# A nanobody against a Lactobacillaceae DUF2969 domain-containing protein

Target sequence: MARREKNVEIFEEEKMVNGNIVLELKTEKNELGSVRQDGNRFVVLLPNGETFKASSQKEAINILIRDYHLHRVN

Starting nanobody, numbered sequentially along the chain: QVQLVESGGGLVQAGGSLRLSCAASGFTFDPYFMAWFRRAPGKEREFVAAITIRRGGTFYTDSVKGRFTISRDHAKNTVSLQMNSLRPEDTAVYYCATGGGDDGWAYWGQGTRVTVSA

All structures and binding outcomes here come from a model, and none has been measured.

## CDR1 and CDR2 around the target's Glu14

What does T52R/R54E/F59Y do to the starting nanobody? It is predicted to diminish binding sharply. Beforehand, the binder's Thr52 hydrogen-bonds to target Glu14, and its Phe59 lies against target Glu14, Lys15, Met16 and Ile21. The variant cannot be placed reliably, so crowding by the long arginine is only a possibility.

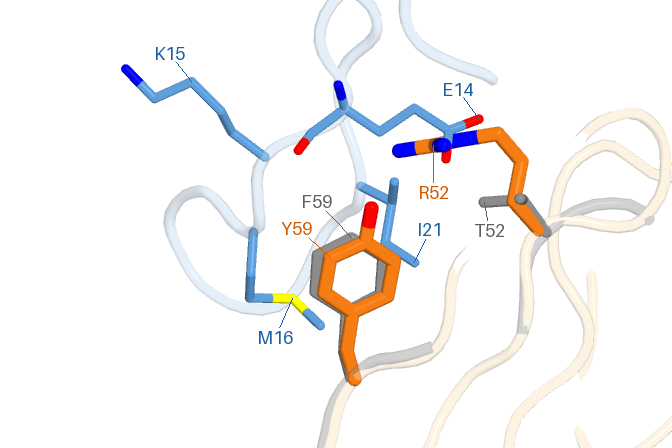
F59Y/T52R overlaid on the earlier pose, with old side chains gray, new ones orange, and target Glu14, Lys15, Met16 and Ile21 blue. Each close-up shows one of several predicted models, with close polar atoms joined by dashes; the description keeps to bonds found in a majority of the models.

How does Y32G/F59H fare? It underperforms the start in silico. The binder's Tyr32 hydrogen-bonds to target Glu14 and touches a patch including Ile21, Leu23 and Phe42. Glycine removes that side chain and histidine makes position 59 more polar, so lost nonpolar contact is plausible, though the new pose is uncertain.

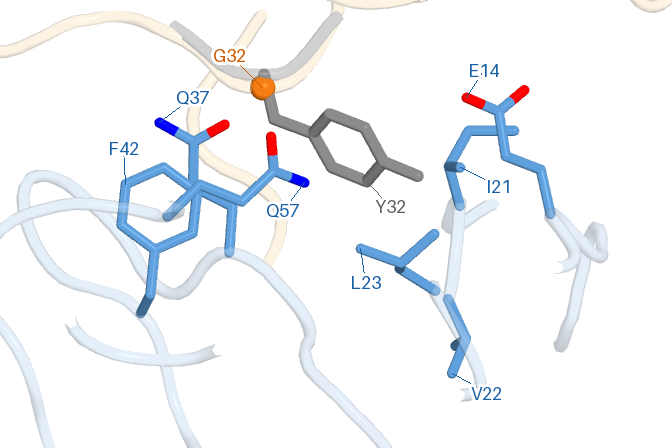
Y32G beside target Glu14, Ile21, Gln37 and Phe42.

And with threonine at both positions, Y32T/F59T? By the model, this variant is far less likely to bind than the start. No dependable pose emerges, but short, branched threonines probably cannot cover the surface that the rings do.

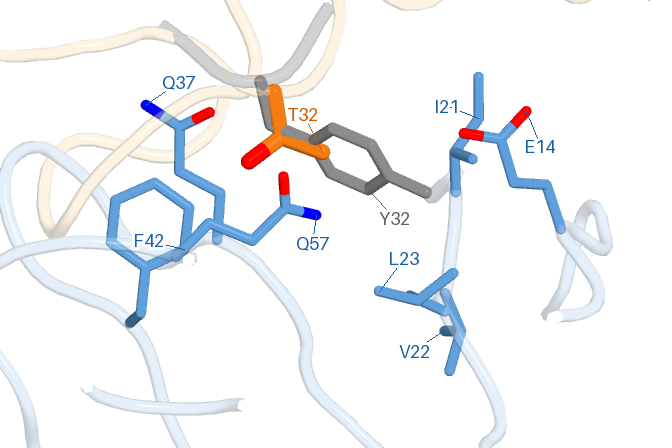
Y32T overlaid on the earlier pose, near target Glu14, Ile21 and Phe42.

What about P31I/Y32L? It outperforms the start in silico and becomes the current lead. The binder's Leu32 loses the hydrogen bond to target Glu14 but keeps contact with Ile21 and a backbone hydrogen bond to Gln37, so the tyrosine is dispensable here. Binder Ile31 only grazes the target, as proline does. Meanwhile the binder's Asp30 gains contacts with target Gln37, Phe42 and Ser56, and its Arg55 loses salt bridges. CDR1 may be seated better, but neither edit can take sole credit.

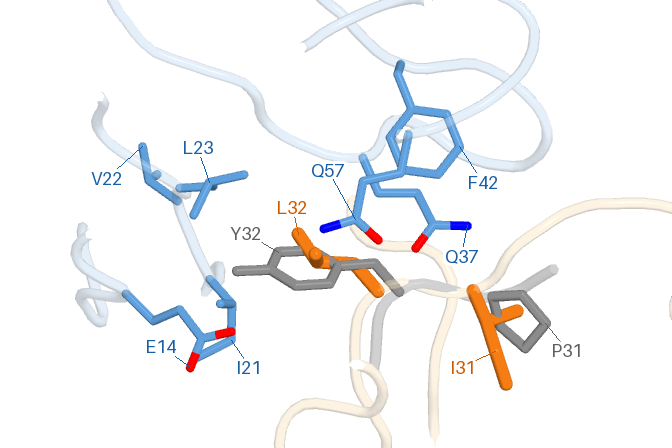
Y32L/P31I beside target Ile21, Gln37 and Phe42.

## The loops around the target's Gly39 and Asn40

How does the current lead respond to G99Y/G100D? Predicted binding diminishes greatly. In the lead, binder Gly99 makes a backbone-to-backbone hydrogen bond with target Gly39, and binder Gly100 brushes target Asp38. The variant has no trustworthy pose; added side chains may block this close approach, and the aspartates may repel each other.

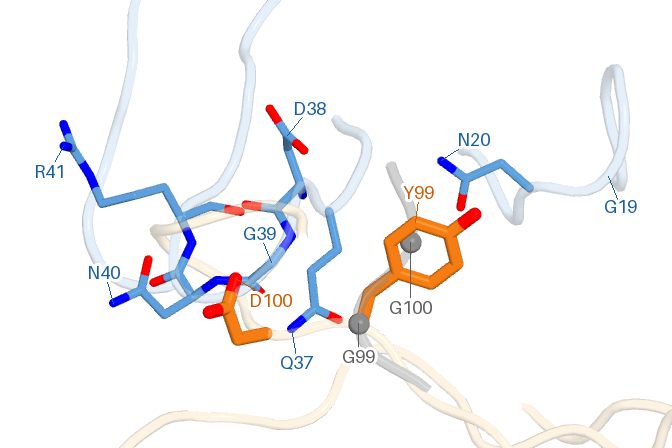
G99Y/G100D overlaid on the earlier pose, near target Asn20, Asp38 and Gly39.

What follows from F33Y/G104P/Y107L? The model finds it less likely to bind than the current lead. There, the binder's Phe33 rests on target Ile21, its Tyr107 rests on target Gly39, and its Gly104 has no lasting contact. Proline could distort CDR3, but with the variant's placement unresolved, the cause stays open.

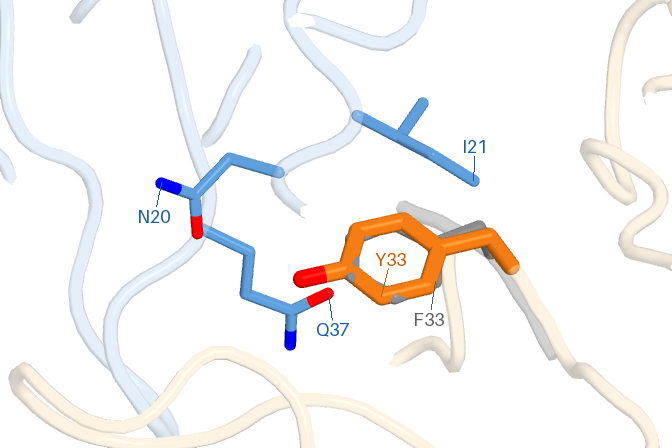
F33Y beside target Asn20, Ile21 and Gln37.

Where does F29H/R55K land? It underperforms the current lead in silico. The binder's Lys55 touches target Met1 and Glu14 as arginine does, whereas its His29 gives up phenylalanine's contact with target Asn40. Neighbouring binder Asp30 also lets go of target Gln37, Phe42 and Gln57, suggesting that CDR1 loosens.

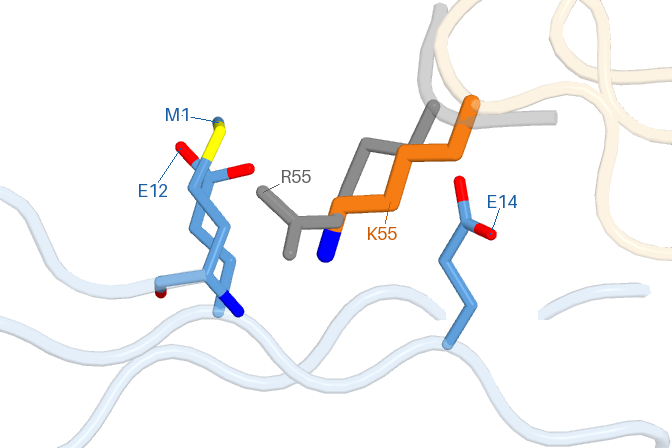
R55K beside target Met1, Glu12 and Glu14.

## The surface around the target's Met16, Ile21 and Phe42

What happens with D30T/F59L? The variant is far less likely to bind, by the model. In the current lead, binder Asp30 hydrogen-bonds to the backbone of target Gln57, and binder Phe59 spans target Glu14 to Met16 and Ile21. Leucine is nonpolar too but may not replace a flat ring, although no reliable pose shows this.

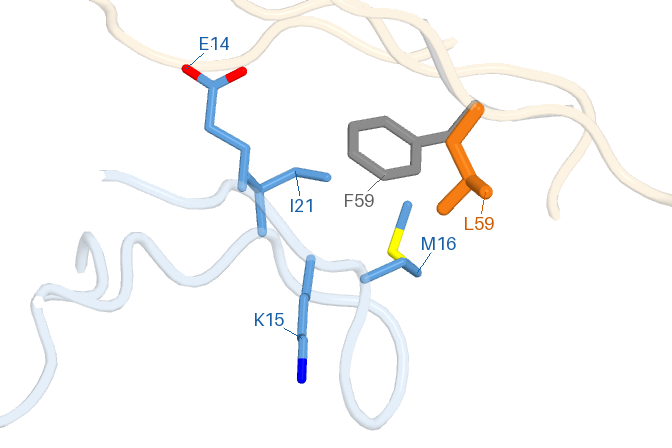
F59L overlaid on the earlier pose, near target Glu14, Lys15, Met16 and Ile21.

How about A50M/G99L/A106T? It underperforms the current lead by a wide margin in silico. The binder's Ala50 and Ala106 only skim target Met16 and Gly39, respectively, while its Gly99 bonds to the Gly39 backbone. Every edit adds bulk and the model cannot settle on a pose, so light contact may not mean spare room.

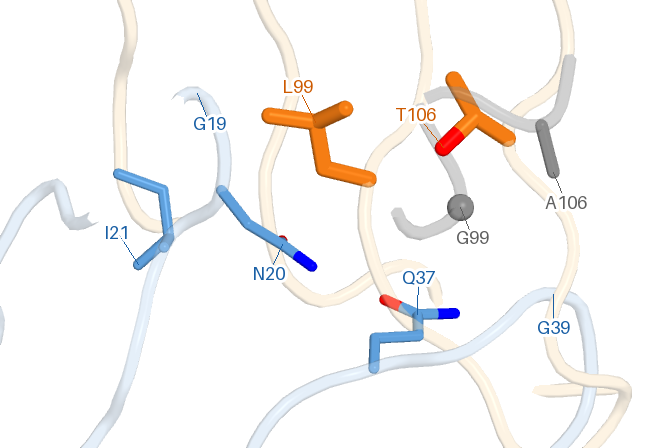
A106T/G99L overlaid on the earlier pose, near target Asn20, Gln37 and Gly39.

What would you expect from D30S/I31P/F33A? It is predicted to boost binding greatly and becomes the current lead. The binder's Ser30 gives up aspartate's hydrogen bonds, its Pro31 still grazes target Gln37, and its Ala33 still reaches target Ile21. The gains lie elsewhere: binder Trp105 meets target Ile21, binder Gly101 pairs backbones with target Gln37, and binder Arg55 regains a salt bridge to target Glu12. Removing the ring at 33 may let CDR3 move in, though that edit is not tested alone.

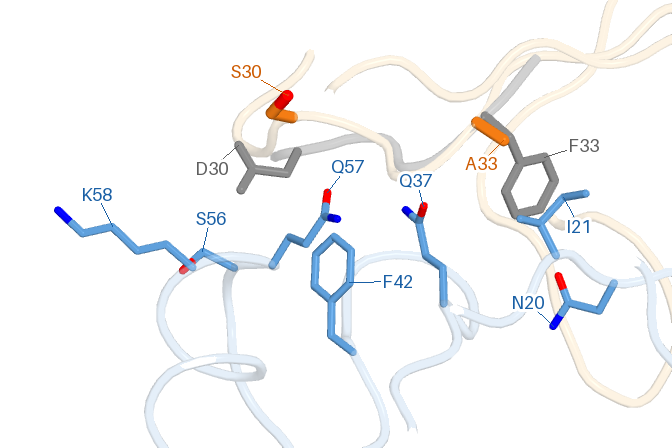
D30S/F33A beside target Ile21, Gln37, Phe42 and Gln57.

## CDR3 and its neighbours, from the target's Gly19 to Arg36

How does L32K/R55Y/D102S compare with this new lead? In silico, it underperforms heavily. The edits remove the binder's Arg55 and Asp102, which form salt bridges with target Glu12 and Arg36, and put a charge where its Leu32 meets nonpolar target Ile21. Any of these could matter, and the pose is too uncertain to choose among them.

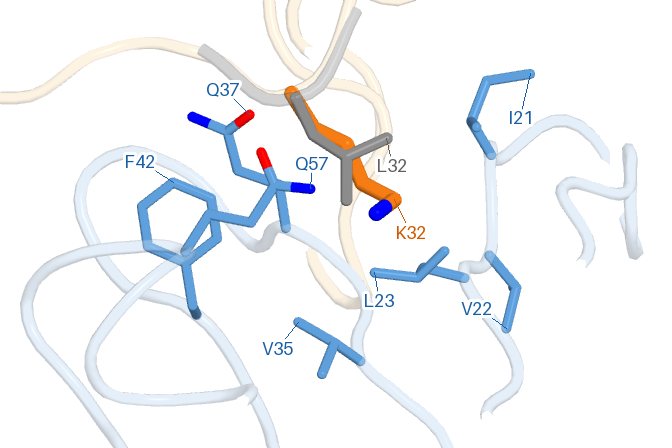
L32K overlaid on the earlier pose, near target Ile21, Gln37 and Phe42.

What comes of F59E/G100L/W105H? Binding is predicted to diminish steeply. The binder's Glu59 keeps target Met16 but shifts toward Val17 through Gly19, and its Leu100 touches target Gly19. Its His105 bonds to target Asp38, abandoning tryptophan's contacts with Gly19 and Ile21. The salt bridge to target Arg36 disappears too. The new contacts apparently cannot make up for those lost, including the aromatic cover over Ile21.

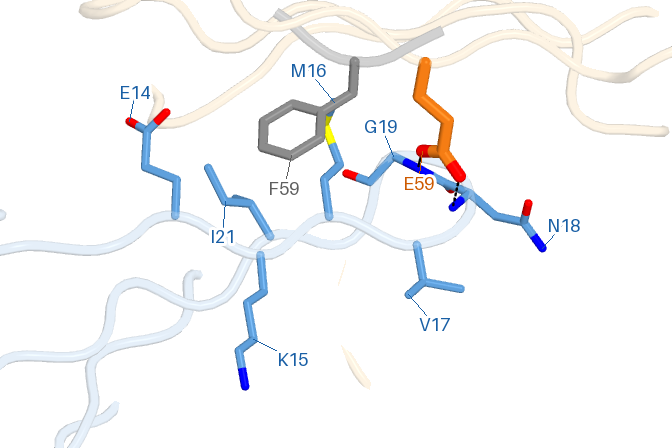
F59E beside target Met16, Val17, Asn18, Gly19 and Ile21.

And A33R/D102G/Y107W? The model rates it much less likely to bind than the current lead, and finds no convincing pose. In the lead, the binder's Ala33, Asp102 and Tyr107 meet target Ile21, Arg36 and Gly39, respectively. A bulky charge beside isoleucine, a missing salt bridge and a larger ring are all possible causes.

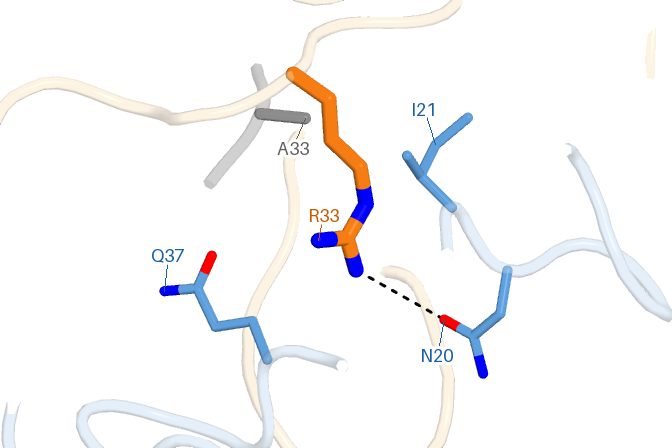
A33R beside target Asn20, Ile21 and Gln37.

## Polar contacts at the target's Glu14, Arg36 and Gln37

What does P31I/G57T bring? It outperforms the current lead in silico and replaces it. Where glycine hardly reaches, the binder's Thr57 presses against target Glu14 and hydrogen-bonds to it, as suits a hydroxyl near a carboxylate. Binder Ile31 touches only lightly, but its neighbour Ser30 gains hydrogen bonds to target Gln37 and Gln57, and binder Leu32 reaches target Phe42. Binder Arg55 loses its salt bridge. Either edit, or both, may be responsible.

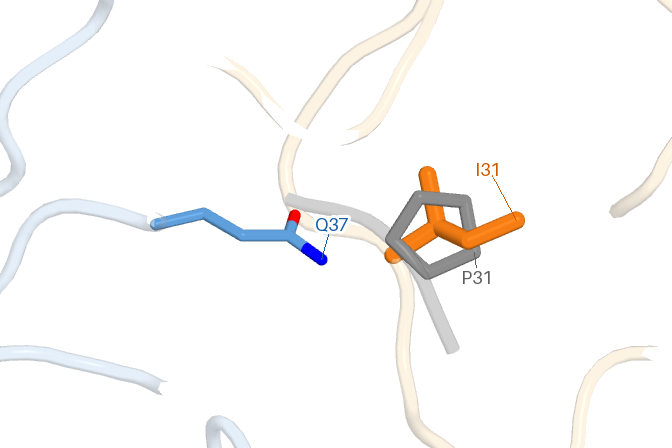
P31I beside target Gln37.

How does L32N/D102Y do? It is predicted to diminish binding. The binder's Asn32 keeps the backbone hydrogen bond to target Gln37 and the contact with Phe42, but loses Ile21. Its Tyr102 merely brushes target Arg36, where aspartate forms a salt bridge. These losses seem to outweigh the restored bridge from binder Arg55 to target Glu12.

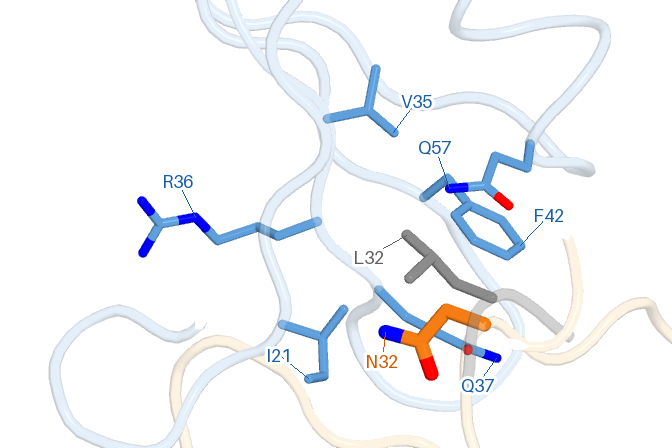
L32N beside target Ile21, Gln37 and Phe42.

What is the effect of T57N/G101T? By the model, binding is far less likely than for the current lead. The binder's Asn57 and Thr101 keep the hydrogen bonds to target Glu14 and Asn20, though Asn57 loses the close packing. Elsewhere, the binder's Leu32, Gly99 and Trp105 lose their holds on target Phe42, Gly39 and Ile21. Despite a new backbone bond from binder Gly100 to target Asp38, replacing a glycine may bend CDR3 unfavorably.

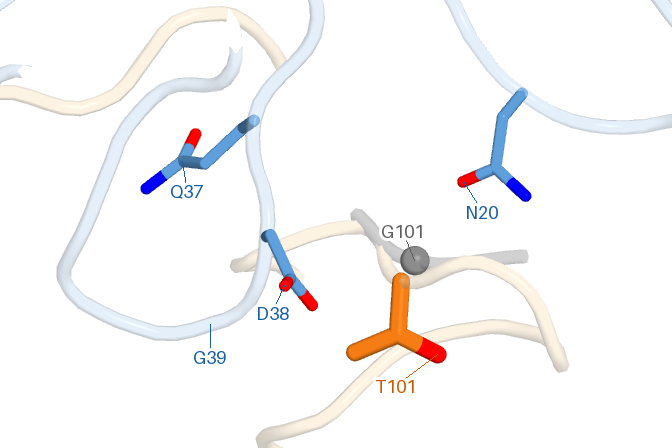
G101T beside target Asn20, Gln37, Asp38 and Gly39.

## The whole interface

The best design overall is the lead produced by P31I/G57T. It differs from the start by D30S/P31I/Y32L/F33A/G57T and is far more likely to bind, by the model.

Its sequence: QVQLVESGGGLVQAGGSLRLSCAASGFTFSILAMAWFRRAPGKEREFVAAITIRRGTTFYTDSVKGRFTISRDHAKNTVSLQMNSLRPEDTAVYYCATGGGDDGWAYWGQGTRVTVSA

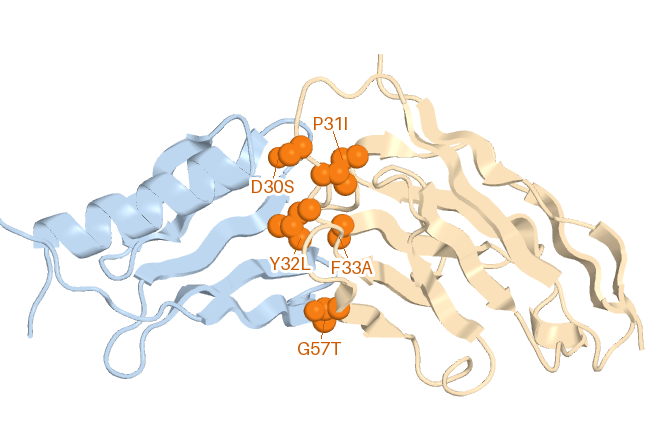
The final complex, with the target pale blue, the binder pale orange and side chains that differ from the start as orange spheres.

What does this target want from a binder? Since edits always come in groups, preferences at single positions are inferences. The predictions favor nonpolar cover over target Met16, Ile21 and Phe42, supplied by the binder's Leu32, a small Ala33, and aromatic Phe47, Phe59 and Trp105. Around that patch, they favor threonines at binder positions 52 and 57 for target Glu14, serine at 30 for target Gln37 and Gln57, and aspartate at 102 for target Arg36. Near the target's Gly39 and Asn40, they favor keeping the binder's rings at 29 and 107 and its glycines at 99 to 101.

They disfavor variants that put polar or charged side chains against target Ile21, replace binder Phe59, remove the acid at 102, or add bulk to the CDR3 glycines.